Side-chain edits in a minibinder designed against bacterial MsrA

The target is the bacterial peptide methionine sulfoxide reductase MsrA: MAYDHCHRSRAPGRRSPRRARRARTAYFRGDGWPTQPTRGPARPEWRIDMNEQESGDPSAAAGQRPEVAVLAGGCFWGVEEILRVVPGVLDTDVGYTGGWHPNPTYDDTHESKSGHAEAIRVTFDPSVLSYEDLLERWFFKLHDPTTLNRQGNDVGTQYRSAIFPQTPEQRSAAERVKARVEASGKWKRPITTTIEPASTWHSAEGYHQDYLRKHPGGYSCHFMRE

The starting design is a minibinder of 91 residues: MSEYDRLLDEYDELAQELIALQEEYNRRHPDEDALRAKVKKQFNDDIGSLLNLFRGRAEYEGKSDDGLETPDGVRVMIKIIRKAIEEYRSQ

Predicted structure:
Amino acid sequence: MAYDHCHRSRAPGRRSPRRARRARTAYFRGDGWPTQPTRGPARPEWRIDMNEQESGDPSAAAGQRPEVAVLAGGCFWGVEEILRVVPGVLDTDVGYTGGWHPNPTYDDTHESKSGHAEAIRVTFDPSVLSYEDLLERWFFKLHDPTTLNRQGNDVGTQYRSAIFPQTPEQRSAAERVKARVEASGKWKRPITTTIEPASTWHSAEGYHQDYLRKHPGGYSCHFMRE
Amino acid sequence: MSEYDRLLDEYDELAQELIALQEEYNRRHPDEDALRAKVKKQFNDDIGSLLNLFRGRAEYEGKSDDGLETPDGVRVMIKIIRKAIEEYRSQ
Repeated sequence: MAYDHCHRSRAPGRRSPRRARRARTAYFRGDGWPTQPTRGPARPEWRIDMNEQESGDPSAAAGQRPEVAVLAGGCFWGVEEILRVVPGVLDTDVGYTGGWHPNPTYDDTHESKSGHAEAIRVTFDPSVLSYEDLLERWFFKLHDPTTLNRQGNDVGTQYRSAIFPQTPEQRSAAERVKARVEASGKWKRPITTTIEPASTWHSAEGYHQDYLRKHPGGYSCHFMRE
Repeated sequence: MSEYDRLLDEYDELAQELIALQEEYNRRHPDEDALRAKVKKQFNDDIGSLLNLFRGRAEYEGKSDDGLETPDGVRVMIKIIRKAIEEYRSQ
């Protein structure tokens, strides 16, 4: 275990009363998925028709495909718990990226032997949630973006604040949003979030996925700020 | 600059120092993790004790804010991280 307490979720007991994110489960269907467990919408049968356009996604009729964002804001358990229920988010995957180790494990990353950040890969519907809104209204508000290789009590390069743009448009948008957040005066210290080149994504092991949903009442150092 | 912000700057400097010491240890001892494991365990236990203390005090006093994001909270975090740094430096 590294320099963190977020991965040491406690058994029950008193904890900070931050509950607002759970109220936004209105997009859930009964199985814990949004209405689209894949990129496909509520009409999966006709979407599996192999004779559609090269996109292969019927919802592409709106002119947009699901978009992917890769973000790091400290312990990925807490980041995923918040982002999983954001309107427009279709899927989340926690993992490692931005480092040099070709096959990182959780232990490699926690021993500072991989260079990777703990990160989340968010698949979202850009007709519902824009990349800029994901960054400005959610990412920059769910963690402290003024720290250096730390989030809360989690210390290490794996806990850095970082954005990994997947396209030139995302890079430009990340630069604009970071500049707006800096200029807003909301944070009294400089924004230290790095904007790093996209690199290979490494999914974390399954027991890390949706961790705080599986272990409700666990401690998290992530919460939405005003 | 507020006292809270100044203390956070100090804590972040110490965090960079601890990270650097850990990286140097990894370089000198690529196949051995005993000191790092000891330091990480002690640090995590100390943070856990901090959380229990502040949360328990807030509950006893009937307060909803546990005080962790205050100058007093950061001062304890600074003490904890300095202890971890000293473990590396005493080798």

The site consists largely of target loops. The binder's first helix lies along target residues Leu148 to Gly156 and offers acidic side chains to the target's Arg150 and Arg189. Its second helix meets the target's N-terminal segment, the region around Glu111, and Tyr219. All structures here are computed, and every statement about binding is inferred from them, with nothing measured. Each design makes one edit to the reference, meaning the best design up to that point.

The first edit, E69Q, lies in a binder loop, where Glu69 only grazes the target's Phe223 and Arg225. It is predicted to stabilize the complex and is carried forward. Gln69 rests against Phe223, and the binder shifts so that its Ser64, Asp65 and Asp66 meet target Phe223, Tyr219 and Gly152, respectively, while some helical contacts with target Tyr3 and Ser112 lapse. A neutral amide is probably easier to bury beside an aromatic ring than a carboxylate is.

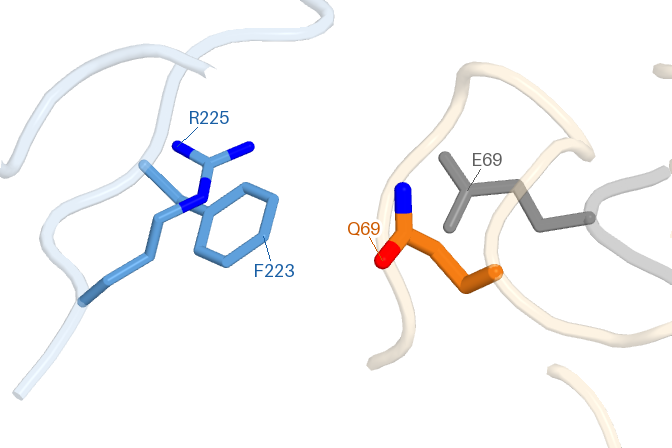
E69Q beside target Phe223 and Arg225, with the old side chain in gray, the new one in orange and target residues in blue. Only one of the repeated predictions is pictured each time, with dashes for its possible hydrogen bonds; the description keeps to bonds found in a majority of the models.

R55L replaces an arginine of the second helix that has no persistent target partner in this reference. The calculation strongly disfavors the design, and Arg55 stays. No reliable placement of the binder emerges, and the contacts do not explain so large a loss.

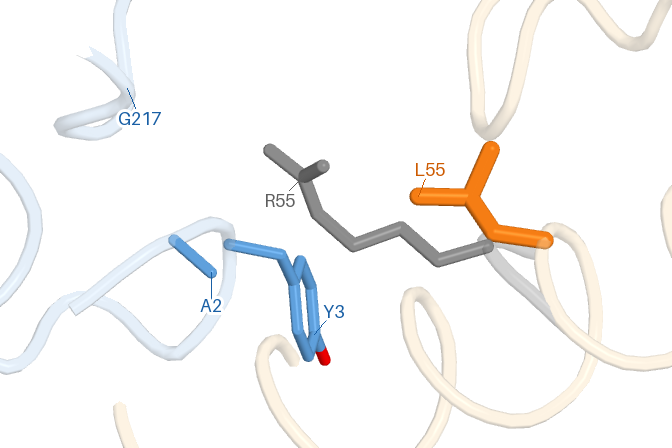
R55L, shown with target Ala2, Tyr3 and Gly217.

In the binder loop, G67N adds a side chain where Gly67 makes no regular contact with the target. The result is a better predicted binder and becomes the reference. Asn67 hydrogen bonds to target Asn153 as the pose adjusts, although binder Asp66 gives up its backbone hydrogen bond to that residue and binder Leu51 leaves target His5. An amide can both donate and accept hydrogen bonds, which plausibly makes it a good partner for another asparagine.

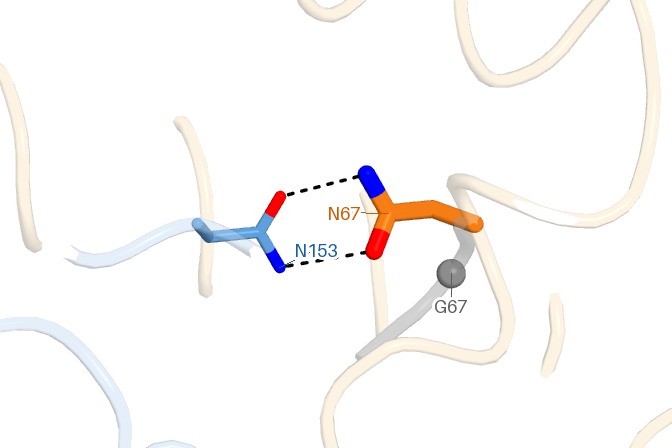
G67N and the target's Asn153.

K40L alters a second-helix lysine that lies against target Met1 and Glu111, hydrogen bonds to His110 and forms a salt bridge with Glu111. By the score this design is far inferior, and it is set aside. The binder has no well-defined pose. Leucine can mimic the hydrocarbon part of lysine but not its charged tip, so the missing polar interactions are the likely cause.

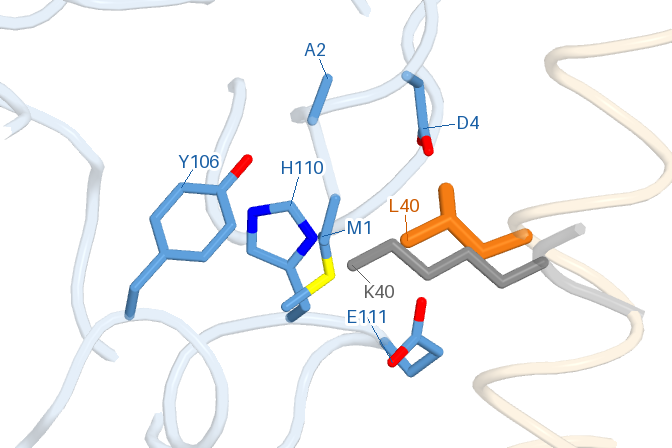
K40L among target residues including Met1, His110 and Glu111.

On the first helix, L18I changes a leucine that only brushes target Val155. The calculation favors the edit, which is kept. With a shift in pose, Ile18 settles against target Met1. Since the two side chains are isomers, the gain probably comes from shape, with branching nearer the backbone suiting the neighboring methionine.

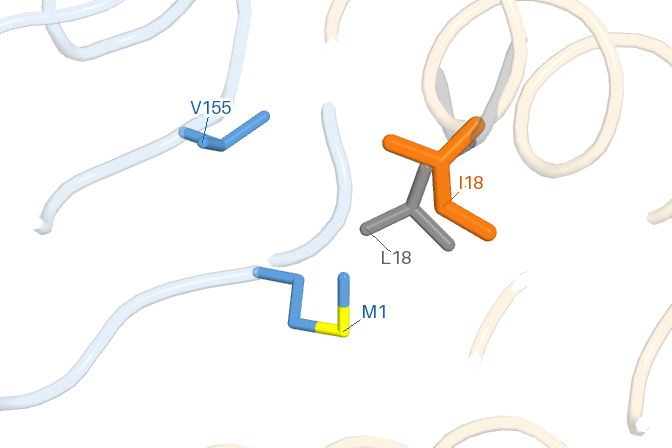
L18I with target Met1 and Val155.

I18F then puts an aromatic ring in place of the isoleucine touching target Met1. This is predicted to destabilize the complex severely, so Ile18 remains. The variant cannot be placed with confidence. Leucine, isoleucine and phenylalanine are all hydrophobic, which suggests that the position discriminates by size and shape and has too little room for a rigid ring.

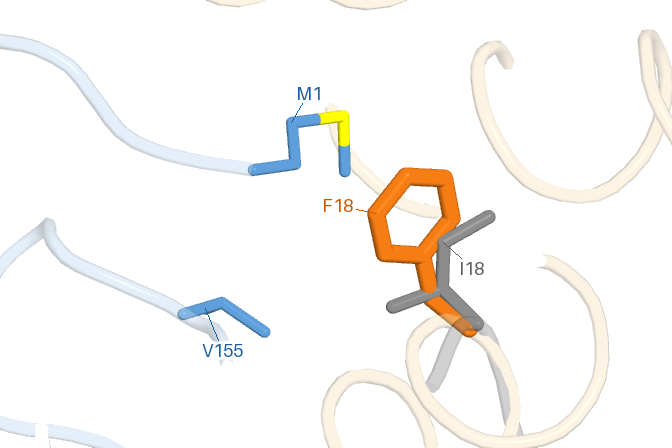
I18F with target Met1 and Val155.

Y11F removes the hydroxyl from binder Tyr11, which sits on the first helix against target Arg150 and Val155. The design is superior by the score and takes over as the reference. Phe11 keeps both partners. Elsewhere, binder Phe43 gains contact with target Tyr3 and binder Asn44 and Asp45 engage target Arg8, while binder Lys40 loses its packing against target Glu111. The ring seems sufficient here, and omitting the hydroxyl may lower the cost of burying it.

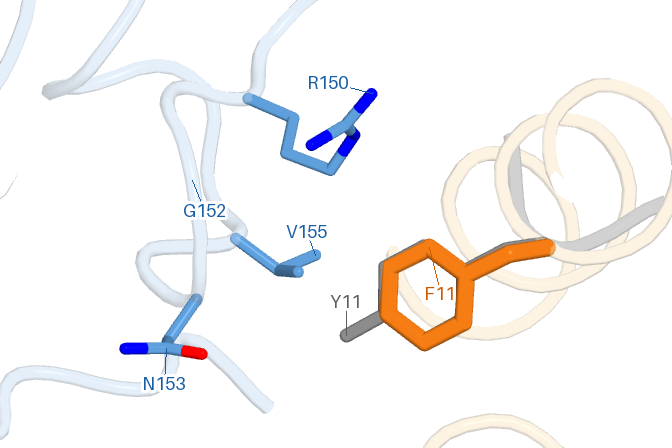
Y11F near target Arg150, Gly152, Asn153 and Val155.

F43Q substitutes a polar amide for the second-helix phenylalanine that leans on target Met1 and Tyr3. It gives a much poorer predicted binder and is not retained. The binder adopts a different pose, in which Gln43 has no lasting target contact. This part of the target's N-terminal segment appears to need a nonpolar surface to lie on.

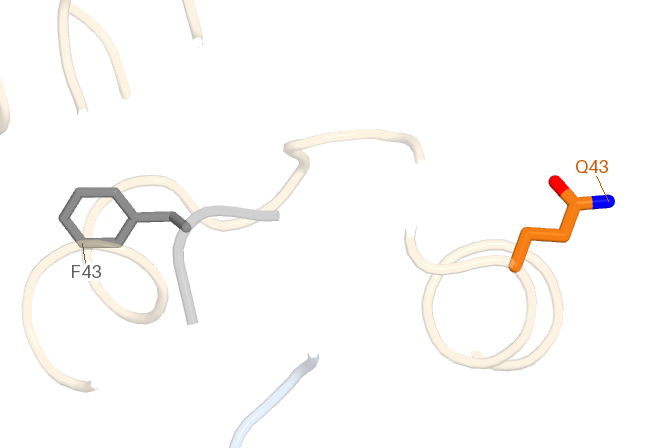
Close-up of the F43Q edit in the binder.

Farther along that helix, L51I reshapes a leucine that, in the present reference, touches target His5 and Tyr219. The edit is predicted to stabilize the complex and joins the reference. Ile51 retains only Tyr219, and binder Arg55 gains a hydrogen bond to the backbone of target Gly217, while binder Asn44 and Asp45 release target Arg8. The benefit may be indirect, with altered packing helping to position Arg55 one helical turn away.

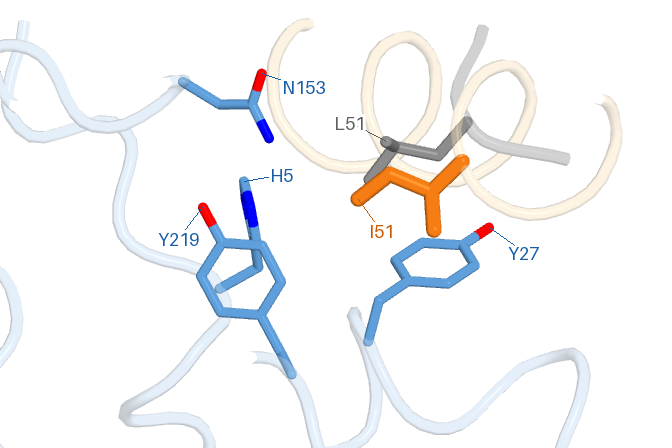
L51I alongside target His5, Tyr27, Asn153 and Tyr219.

R55L is now made in this setting, where the arginine hydrogen bonds to the backbone of target Gly217. The design proves far inferior by the score and is dropped. It yields no trustworthy pose. Leucine's side chain cannot supply the hydrogen bond, but the same edit fared badly before that bond appeared, so arginine's charge or reach may matter more generally.

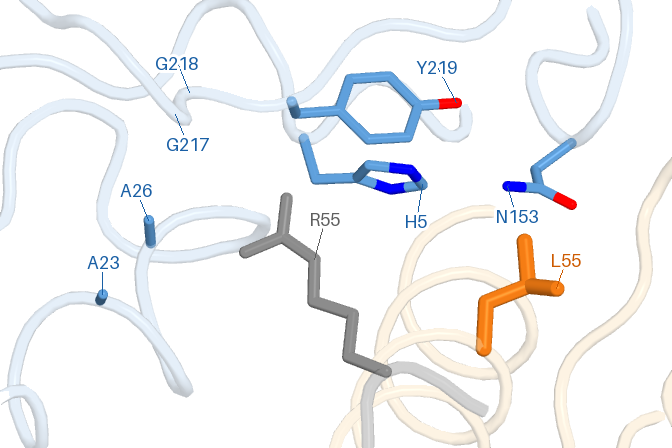
R55L with target residues including Gly217, Gly218 and Tyr219.

Q16E introduces a charge on the first helix, where Gln16 lies against target Leu148 and hydrogen bonds to its backbone. The calculation heavily disfavors the change, and the reference stands. No dependable pose is found. Glutamate has nearly the shape of glutamine but lacks its side-chain hydrogen bond donor, so it would probably leave a negative charge facing a backbone carbonyl.

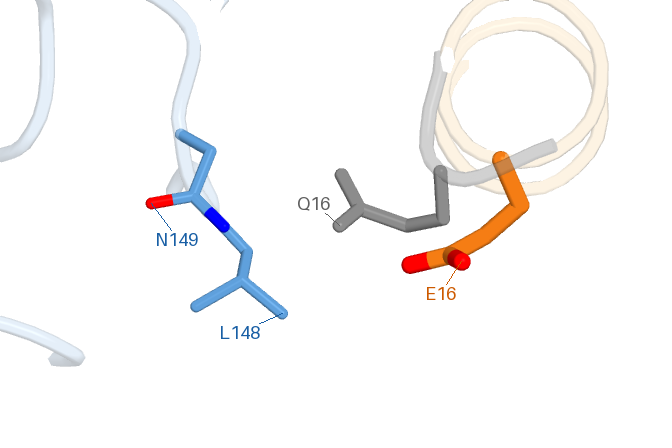
Q16E next to target Leu148 and Asn149.

R36Q shortens and neutralizes a second-helix arginine that contacts target Glu111 and Lys113, close to the latter's like charge. A far poorer predicted binder results, and Arg36 is kept. Gln36 finds no consistent partner and the pose shifts. Binder Leu68 reaches target Asn153, but binder Asp5, Phe11 and Val39 lose target Lys188, Val155 and Met1, respectively. The long, positive side chain near Glu111 is apparently worth more than relief from any repulsion by Lys113.

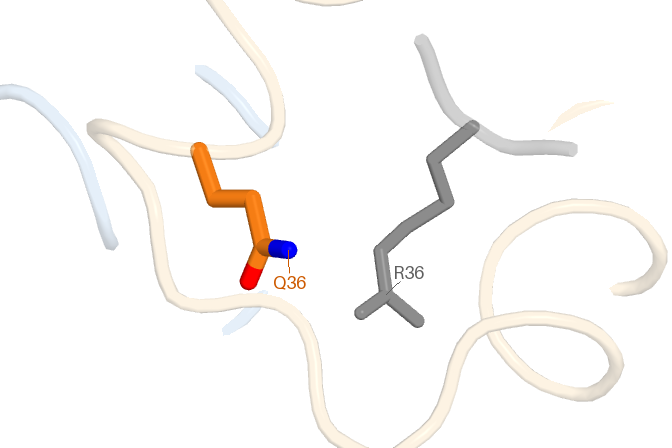
Close-up of the R36Q edit in the binder.

I47L moves the branch point of a second-helix residue resting on target Tyr3 and Asn153. The calculation rates the design about level with the reference, which keeps Ile47. Leu47 has the same partners, suggesting that either aliphatic shape fits. Binder Asn52 and Arg55 gain hydrogen bonds to target Arg8 and the Gly218 backbone, respectively, perhaps offset by Arg55 approaching the positive charge of Arg8.

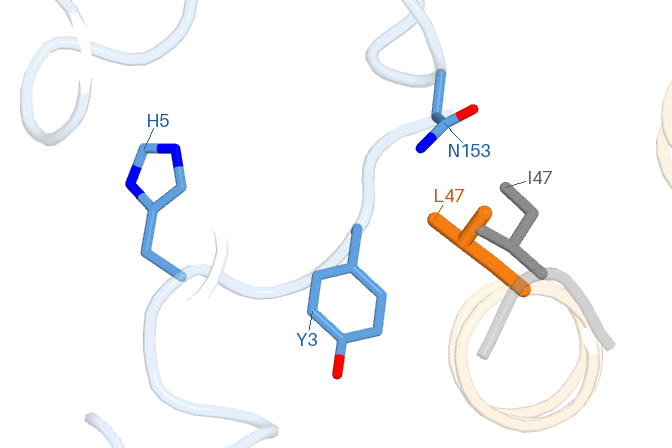
I47L with the target's Tyr3, His5 and Asn153.

I19S places a small polar residue on the first helix, where Ile19 covers target Asn149, Val155 and Gly156. The edit is predicted to destabilize the complex greatly and is discarded. The binder's position becomes uncertain. Serine probably leaves a gap where isoleucine's bulk fitted against the valine and the adjoining loop.

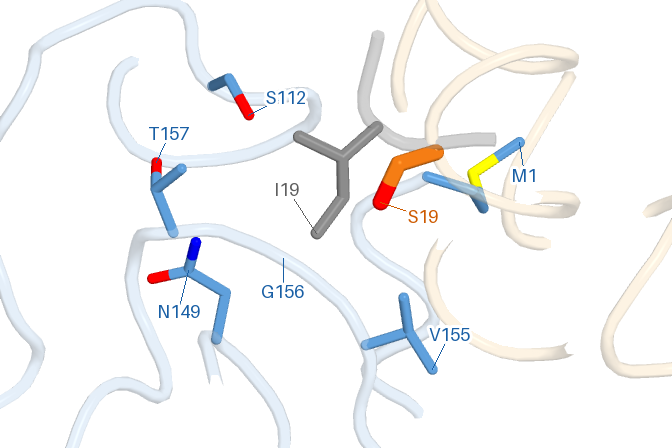
I19S among target residues including Asn149, Val155 and Gly156.

D45F exchanges a second-helix aspartate, in only marginal contact with target Tyr27, for phenylalanine. This design is strongly disfavored by the calculation and goes no further. It has no reliable pose, and the aspartate's slight contact does not account for that. A bulky nonpolar ring may be ill suited to the edge of the interface near target Arg8.

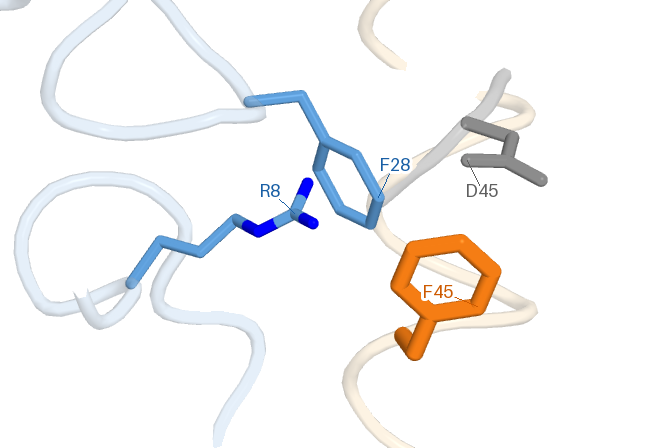
D45F, shown with target Arg8 and Phe28.

F43V returns to binder Phe43, whose partner in the current reference is target Met1. Predicted binding is essentially unchanged, and the reference retains phenylalanine. Val43 still touches Met1. Binder Ile81 also reaches that methionine as binder Val39 leaves it, and binder Asn26 meets target Lys113. Taken with F43Q, this suggests that nonpolar character matters more at position 43 than aromaticity or size.

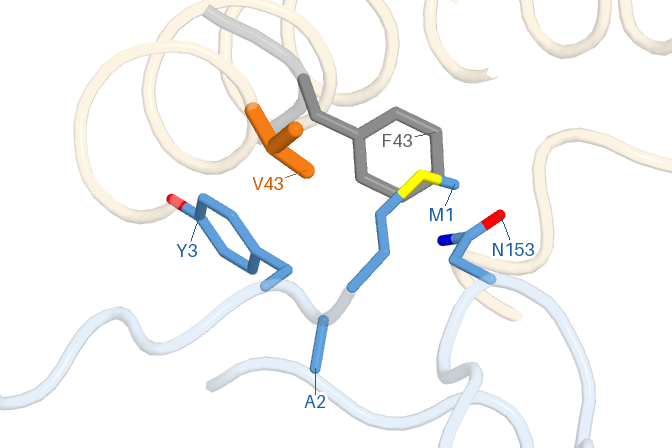
F43V near target Met1, Ala2, Tyr3 and Asn153.

R55F puts an aromatic side chain in place of the arginine bonded to the backbone of target Gly217. The design is a much poorer predicted binder, leaving the reference as it is. As with leucine, no convincing pose emerges. Hydrophobic bulk seems to be no substitute for a long, charged hydrogen bond donor, even with target Tyr219 nearby.

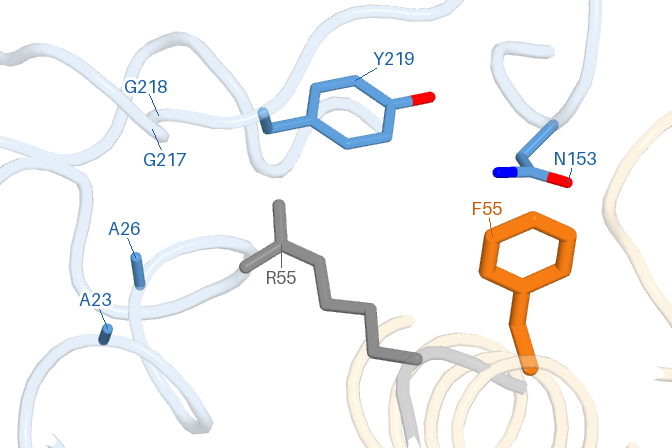
R55F with target residues including Asn153, Gly217 and Tyr219.

L68M lengthens and unbranches a binder loop residue that lies against target Arg150. By the score it is markedly inferior, and Leu68 stays. Met68 contacts target Gly152 and Asn153 instead, and the pose shifts. Binder Asp5 loses its salt bridge to target Lys188, binder Lys40 its hydrogen bond to target His110, and binder Asp66 its contact with Gly152. Leucine's compact shape may hold the loop in a position compatible with these other interactions.

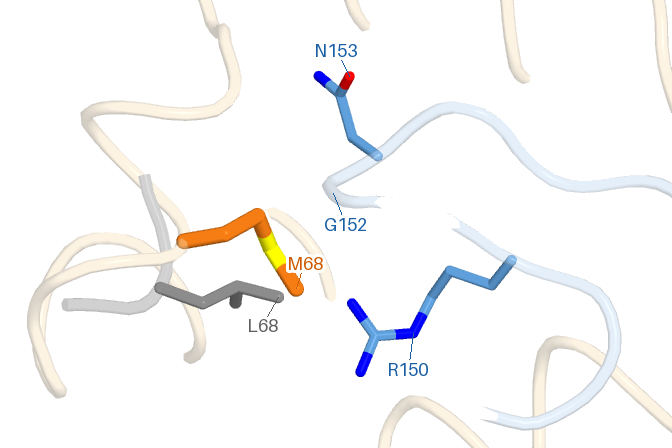
L68M beside target Arg150, Gly152 and Asn153.

The best design overall is the reference established by L51I, which combines Y11F, L18I, L51I, G67N and E69Q. It is a far better predicted binder than the starting design, and its interface is modelled with confidence.

Its sequence is: MSEYDRLLDEFDELAQEIIALQEEYNRRHPDEDALRAKVKKQFNDDIGSLINLFRGRAEYEGKSDDNLQTPDGVRVMIKIIRKAIEEYRSQ

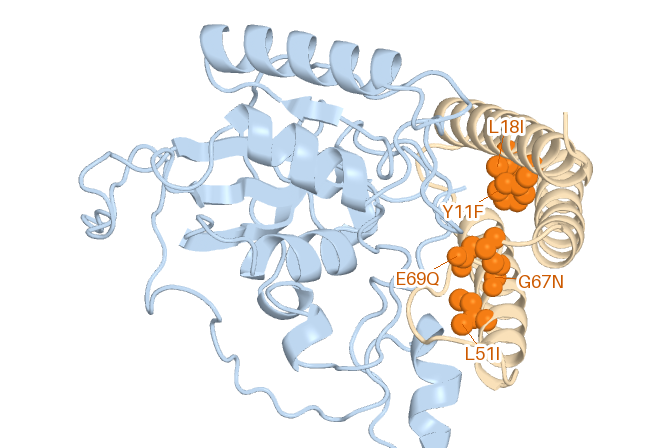
The whole final complex, with the target in pale blue, the binder in pale orange and side chains that differ from the start as orange spheres.

Against this target, the predictions favor closely fitted nonpolar side chains on the binder's first two helices. On the first, they favor Phe11 against target Arg150 and Val155, Ile18 against target Met1, and Ile19 over target Asn149, Val155 and Gly156. On the second, they prefer Ile51 against target Tyr219, and accept phenylalanine or valine at position 43 and isoleucine or leucine at 47. In the binder loop, they favor Leu68 against target Arg150, flanked by neutral amides at 67 and 69, although Gln69 is not among the final contacts.

Around this packing, the predictions favor keeping the binder's polar anchors: Gln16 and Arg55 for the target backbone at Leu148 and Gly217, and Arg36 and Lys40 for the target loop from His110 to Lys113. Binder Asp5, Asp9 and Asp12 pair with the target's basic Arg150, Lys188 and Arg189, though no edit tests them. The changes to avoid, as computed, are removal of the positive side chains at 36, 40 or 55, an acid at 16, polar replacements at 19 or 43, phenylalanine at 18 or 45, and methionine at 68.